Edits to a minibinder against CycY

The target was the thiol:disulfide interchange protein CycY from Bradyrhizobium diazoefficiens.

Target sequence: GDPSRIPSALIGRPAPQTALPPLEGLQADNVQVPGLDPAAFKGKVSLVNVWASWCVPCHDEAPLLTELGKDKRFQLVGINYKDAADNARRFLGRYGNPFGRVGVDANGRASIEWGVYGVPETFVVGREGTIVYKLVGPITPDNLRSVLLPQMEKALK

Starting binder sequence: GPRFEPAPLDDEEAIALAKRYVEPLSNPGRPVSPEKDARIRAFYRETKERNPGKSPAELFEILARENLPELLR

Backbone model:
């Protein structure tokens, strides 16, 4: 079947508690961008984007993520899926790094815990650390406006 | 459409996700009891038998709606 048509049973459940190591050498303002820390979801509305440099539709959505990263109401977190570190850094250099945290999932096991069926996928995590929405496939101008931003704003309230 | 790079699960990965689904909120990451493990595996096998041709990801989603909630107590 088409995995994009499967509703996620993990909506309403806590985000996975597995921490992920940072993408070494990725800096913002001369400081290493930290890895994924599940404790950092508490108190914030977070957008968790699962991506890879080899993933063609991940390139398509990257400029929209760059613009979303300017909106300081939300914490943007990247999960770098089964990628080479040099390639991942080049990807973020090319598009600009929108993420305040990037966790490396080199073997793909943490993404299984998130219920990831492919890349890209984007999760909205509420202030209590609960997954409130899952978007399968790339962010587009249409779904950003019609679905994703409304879900993120709902989670702020 | 092909705007998505698939990452299919195998059966054991879907079972692992089911175990994570039923983890207590107060003690995340702790392994489920052998009794819960056996029940999850039985539910998965039964779900697979009732749904020929479904992928492990689809089977997990069915299992989570139909069986796993009773293990959340």
């Amino acid at each position: 079947g088409d995995p994009s048509r499967i509703p996620s049973a993990l909506i309403g459940r806590p985000a996975p508690q597995t921490a992920l190591p940072p993408l070494e050498g990725l800096q913002a303002d001369n400081v290493q961008v930290p890895g994924l820390d599940p404790a950092a979801f508490k108190g914030k509305v977070s957008l968790v984007n699962v991506w890879a440099s080899w993933c063609v539709p991940c390139h398509d959505e990257a400029p929209l993520l760059t613009e979303l990263g300017k909106d300081k109401r939300f914490q943007l977190v990247g999960i770098n899926y089964k990628d080479a570190a040099d390639n991942a850094r080049r990807f973020l250099g090319r598009y600009g790094n929108p993420f305040g945290r990037v966790g490396v999932d080199a073997n793909g096991r943490a993404s299984i815990e998130w219920g990831v069926y492919g890349v890209p996928e984007t999760f909205v995590v509420g202030r209590e650390g609960t997954i409130v929405y899952k978007l399968v496939g790339p962010i587009t101008p249409d779904n950003l406006r019609s679905v994703l931003l409304p879900q993120m704003e709902k989670a702020l309230k | 459409g092909p705007r998505f790079e698939p990452a299919p699960l195998d059966d054991e990965e879907a079972i692992a996700l089911a175990k994570r689904y039923v983890e207590p909120l107060s003690n995340p990451g702790r392994p489920v009891s052998p009794e819960k493990d056996a029940r999850i595996r039985a539910f998965y096998r039964e779900t697979k038998e009732r749904n020929p041709g479904k992928s492990p990801a689809e089977l997990f989603e069915i299992l989570a709606r139909e069986n796993l909630p009773e293990l959340l107590r």

All structures and binding outcomes described here were computed, and none was measured.

Step 1. Alanine in place of Pro24, in the binder's first helix, was predicted to be highly deleterious relative to the starting design, which remained the parent (the best design so far). Pro24 had no persistent target contact, and the variant could not be placed reliably, so the contacts did not explain the loss.

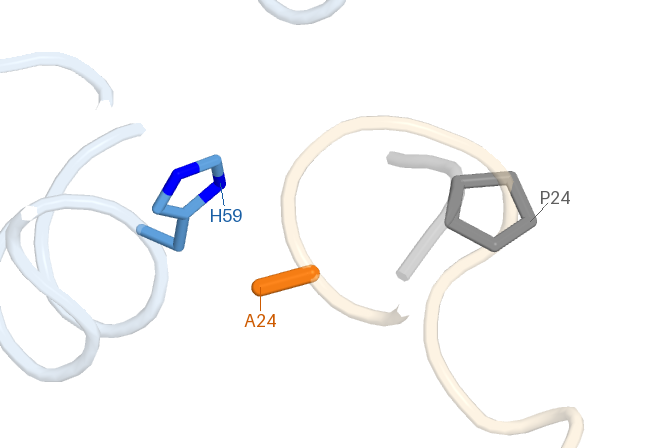
Alanine (orange) in place of Pro24 (gray), with target His59 (blue) and the old binder laid onto the new pose. Throughout, dashed lines are the polar contacts of just the one model drawn; the text counts only contacts that most of the models share.

Step 2. Aspartate in place of Arg3, arginine in place of Ala38 and leucine in place of Glu61 were strongly disfavored by the calculation. In the parent, Arg3 lay against target Pro138, Ala38 had no lasting contact, and Glu61 touched target Ile6 and hydrogen-bonded to target Tyr117. A leucine side chain cannot form that bond, a possible cost, although the new pose was uncertain and no edit could be singled out.

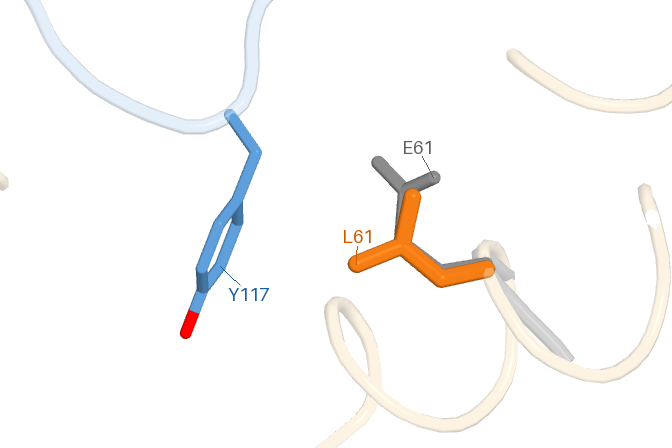
Leucine in place of Glu61, with target Tyr117 and the old binder overlaid on the new pose.

Step 3. Asparagine in place of Arg3, with alanine in place of Pro24, was predicted to be roughly neutral, and the parent was kept. Comparison with step 1 suggested that the asparagine, in the binder's N-terminal loop, offset the alanine's cost. Without a dependable pose, it was unclear what replaced the arginine's contact with target Pro138.

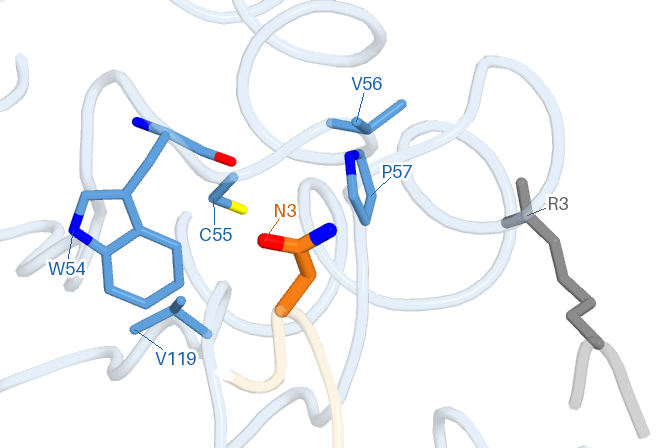
Asparagine in place of Arg3, with target Trp54, Cys55, Val56, Pro57 and Val119 and the old binder overlaid.

Step 4. Phenylalanine in place of Tyr21, leucine in place of Pro28 and tryptophan in place of Ala57 were expected to reduce affinity greatly. The original residues had rested against target Ala9, Gln17 and Tyr117, respectively, and Tyr21 also made a backbone hydrogen bond to target Arg13. Tryptophan may have crowded a site that suited alanine, but the variant's placement was too doubtful to confirm this or to separate the edits.

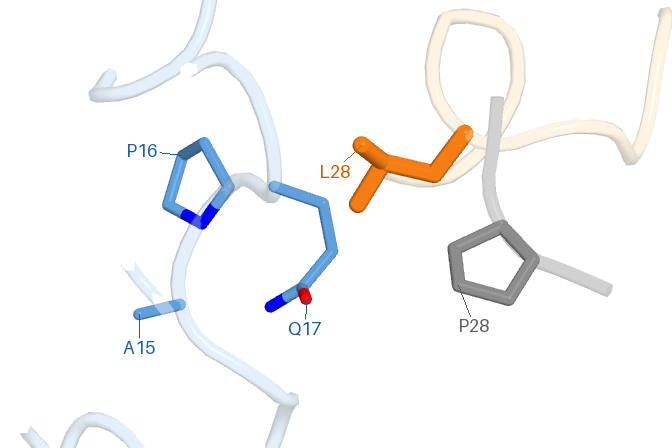
Leucine in place of Pro28, with target Ala15, Pro16 and Gln17.

Step 5. Alanine in place of Pro24 and isoleucine in place of Glu61 were predicted to be severely damaging. No trustworthy pose emerged. Isoleucine lacks the carboxylate with which Glu61 could bond to target Tyr117, but the alanine had been costly by itself, so the isoleucine's share was unknown.

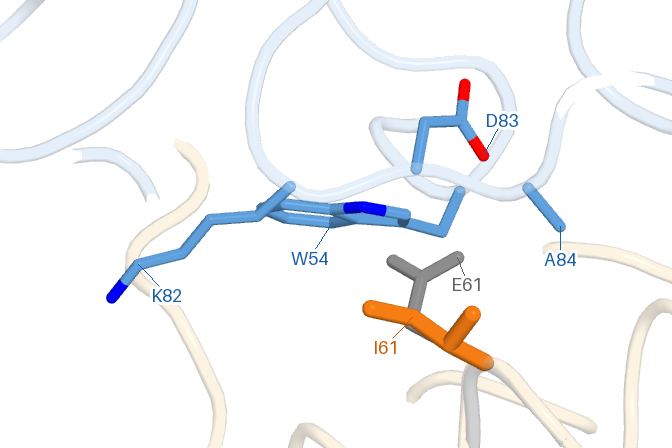
Isoleucine in place of Glu61, with target Trp54, Lys82, Asp83 and Ala84 and the old binder overlaid.

Step 6. Tryptophan in place of Glu5, phenylalanine in place of Ala7 and asparagine in place of Leu17 were heavily disfavored by the calculation. The parent's Glu5 and Ala7 formed backbone-to-backbone hydrogen bonds with target Val119 and Tyr117, while Leu17 leaned on target Glu113 and Gly115. Bulky rings may have disturbed the loop's pairing, and asparagine may have weakened the first helix's nonpolar packing, but the new contacts could not be established.

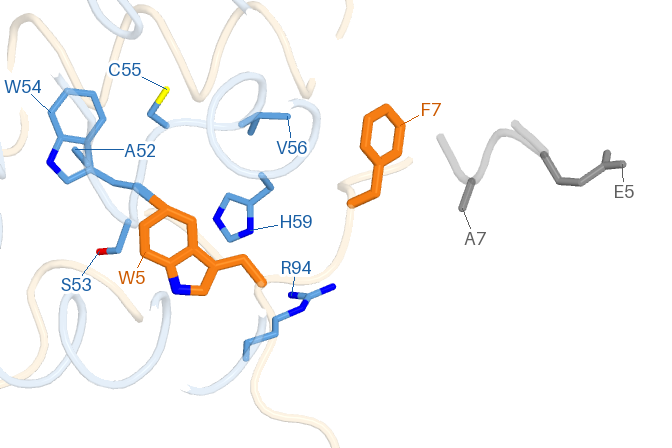
Tryptophan in place of Glu5 and phenylalanine in place of Ala7, with target Ala52 through Val56, His59 and Arg94 and the old binder overlaid.

Step 7. Methionine in place of Arg3, arginine in place of Glu5 and valine in place of Glu13 were expected to reduce affinity. Arg3 had met target Pro138, Glu5 had lain along target Trp54, Cys55 and Pro57, and Glu13 had touched target Ile112. Each edit altered an interface charge, and the poorly defined pose left the cause open.

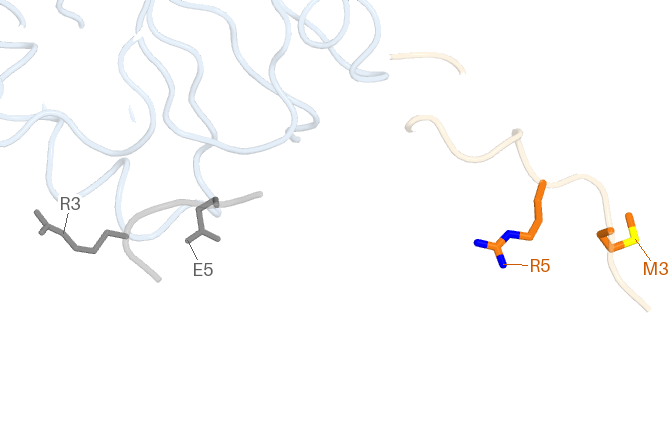
Arginine in place of Glu5 and methionine in place of Arg3, with the old binder overlaid and no target residue near enough to draw.

Step 8. Threonine in place of Glu61 was predicted to be strongly deleterious. This lone edit showed that the position, in the binder's third helix, mattered to this parent. The variant's pose was unreliable, but the short, branched threonine probably could not reach target Ile6 and Tyr117 as glutamate had. Steps 2 and 5 were also consistent with a preference for a long, polar side chain here.

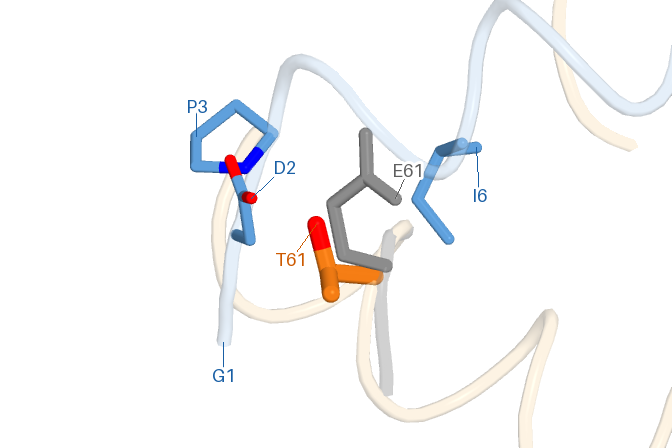
Threonine in place of Glu61, with target Gly1, Asp2, Pro3 and Ile6 and the old binder overlaid.

Step 9. Arginine in place of Pro8, leucine in place of Ala16 and alanine in place of Ser26 were expected to enhance affinity greatly, and this variant became the parent. None of the replaced residues had engaged the target consistently. Arg8 now lay against target Trp54 and made backbone hydrogen bonds to target Tyr81 and Lys82. Leu16 grazed target Arg109 and Ile112, while Ala26 made no lasting contact. Arginine can stack on an aromatic ring and supplies the backbone NH that proline lacks, making it a plausible contributor, though it was never tested alone.

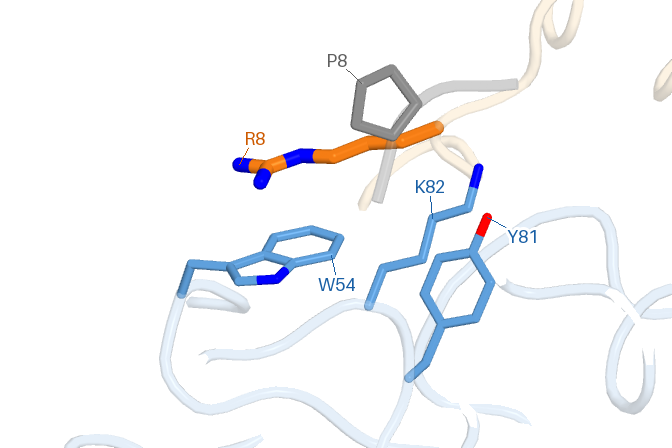
Arginine in place of Pro8, with target Trp54, Tyr81 and Lys82 and the old binder overlaid.

Step 10. Tyrosine in place of Phe4 and isoleucine in place of Ala57 were predicted to be neutral and were not retained. Tyr4 kept the ring's contacts with target Tyr117, Gly118 and Val136 and added a hydrogen bond to target Asp2. Ile57 met target Tyr117 more fully than alanine had, and binder Arg3 gained a salt bridge to target Asp60. Losses may have balanced these gains, since binder Ala7, Tyr21 and Glu61 no longer lay against target Tyr81, Ile6 and Tyr117, respectively.

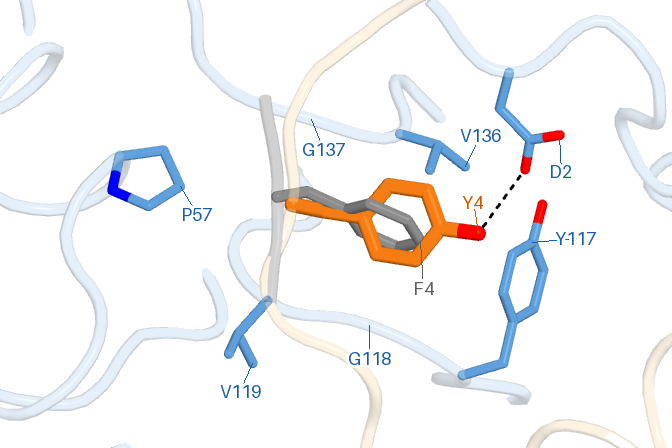
Tyrosine in place of Phe4, with target residues including Asp2, Tyr117, Gly118 and Val136.

Step 11. Methionine in place of Glu5 was predicted to be tolerated without clear benefit, so the parent stood. Methionine preserved the contacts with target Trp54, Cys55 and Pro57 and the backbone bond to target Val119, and also reached target Val56. This position seemed to depend more on its backbone and a flexible side chain than on negative charge.

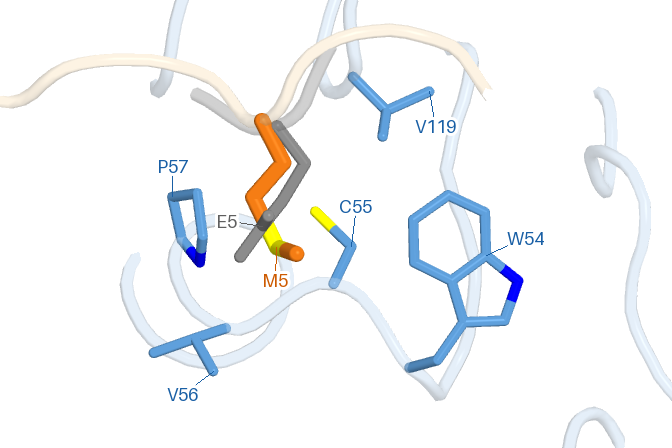
Methionine in place of Glu5, with target Trp54, Cys55, Val56, Pro57 and Val119.

Step 12. Asparagine in place of Arg3 and alanine in place of Pro24 were predicted to be slightly advantageous, and both entered the parent. Asn3, like the arginine, only skimmed the target around Pro57 and Pro138. Whereas Pro24 had brushed target Arg13, Ala24 made a backbone hydrogen bond to it and settled against target Ala9. Binder Arg20 lost its contact with target Leu10 but also a like-charge approach to target Arg13. Removing a helical proline may have helped seat the first helix, but only in this context, given steps 1, 3 and 5, and neither edit could be credited separately.

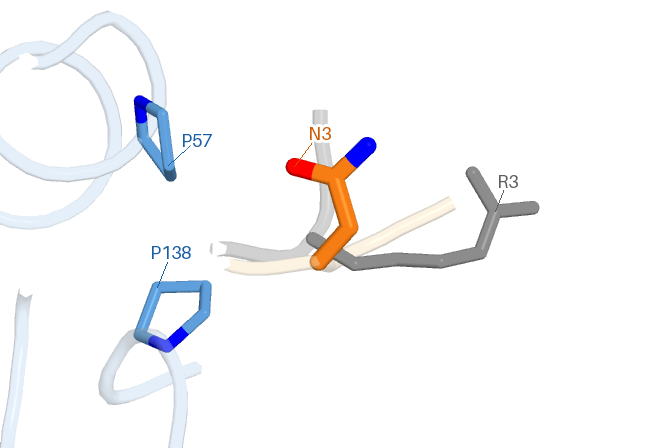
Asparagine in place of Arg3, with target Pro57 and Pro138.

Step 13. Tyrosine in place of Phe4 was favored by the calculation and was carried forward. The ring stayed against target Tyr117, Gly118 and Val136 and now extended to Gly137. Binder Glu13, Leu25 and Arg65 gained contacts with target Arg109, Pro7 and Ile6, respectively, while Glu5 lost a hydrogen bond to the backbone of target Val56. The longer aromatic side chain may have covered this glycine-rich surface better. The lack of gain in step 10 could have reflected either the accompanying isoleucine or the different parent.

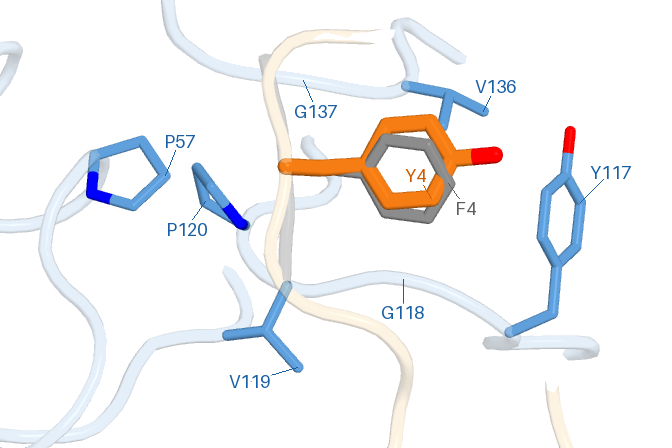
Tyrosine in place of Phe4, with target residues including Tyr117, Gly118, Val136 and Gly137.

Step 14. Phenylalanine in place of Ala7 and isoleucine in place of Leu9 were expected to reduce affinity sharply, and both were discarded. Phe7 retained alanine's contacts with target Tyr81 and Tyr117, including the backbone bond, and added Val116, Gly118 and Val119. Ile9, like leucine, made only glancing contact. However, binder Asn3, Tyr4 and Glu5 lost their packing against target Pro138, Gly137 and Trp54, respectively. The ring may have won its contacts by displacing the loop, an inference consistent with step 6, although neither step isolated it.

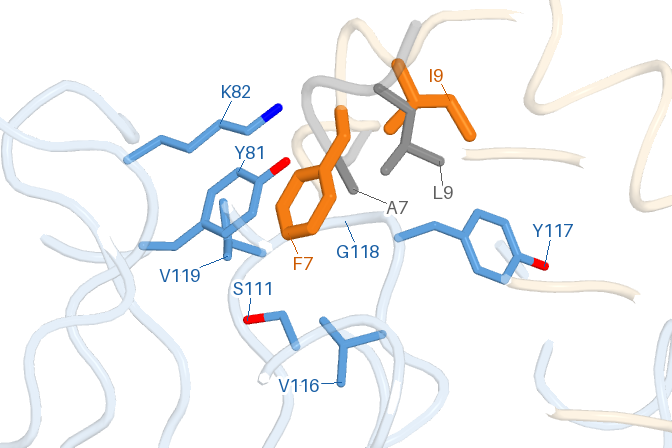
Phenylalanine in place of Ala7 and isoleucine in place of Leu9, with target Tyr81, Lys82, Ser111 and Val116 through Val119.

The best design was that of step 13, carrying Asn3, Tyr4, Arg8, Leu16, Ala24 and Ala26. The calculation favored it greatly over the start, and its interface was modelled with confidence.

Final binder sequence: GPNYEPARLDDEEAILLAKRYVEALANPGRPVSPEKDARIRAFYRETKERNPGKSPAELFEILARENLPELLR

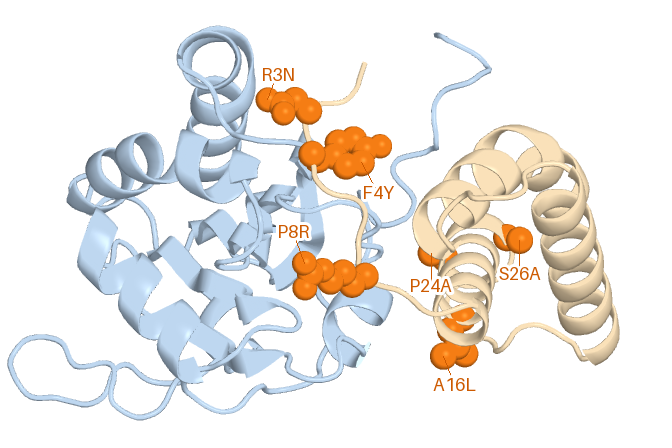
The final complex, with the target pale blue, the binder pale orange and the side chains that differ from the start as orange spheres.

Against CycY, the predictions favored an extended binder loop whose backbone, at positions 5 and 7, paired with target Val119 and Tyr117. The preferred loop had tyrosine at position 4, a flexible glutamate or methionine at 5, a small alanine at 7, and arginine at 8 beside target Trp54. In the binder's first helix, Leu16 and Leu17 covered target Ile112, Glu13 formed salt bridges with target Lys82 and Arg109, and Tyr21, Ala24 and Leu25 gathered around target Ala9. From the third helix, Phe60 and Glu61 met target Tyr117, while Ala64, Arg65 and Leu68 covered the patch at target Ile6 and Pro7. Most of these residues were never tested singly.

The predictions argued against shortening binder Glu61 to threonine, against exchanging Pro24 for alanine without supporting edits and, less certainly, against a bulky ring at position 7. They favored added contacts when the loop's existing packing was largely preserved.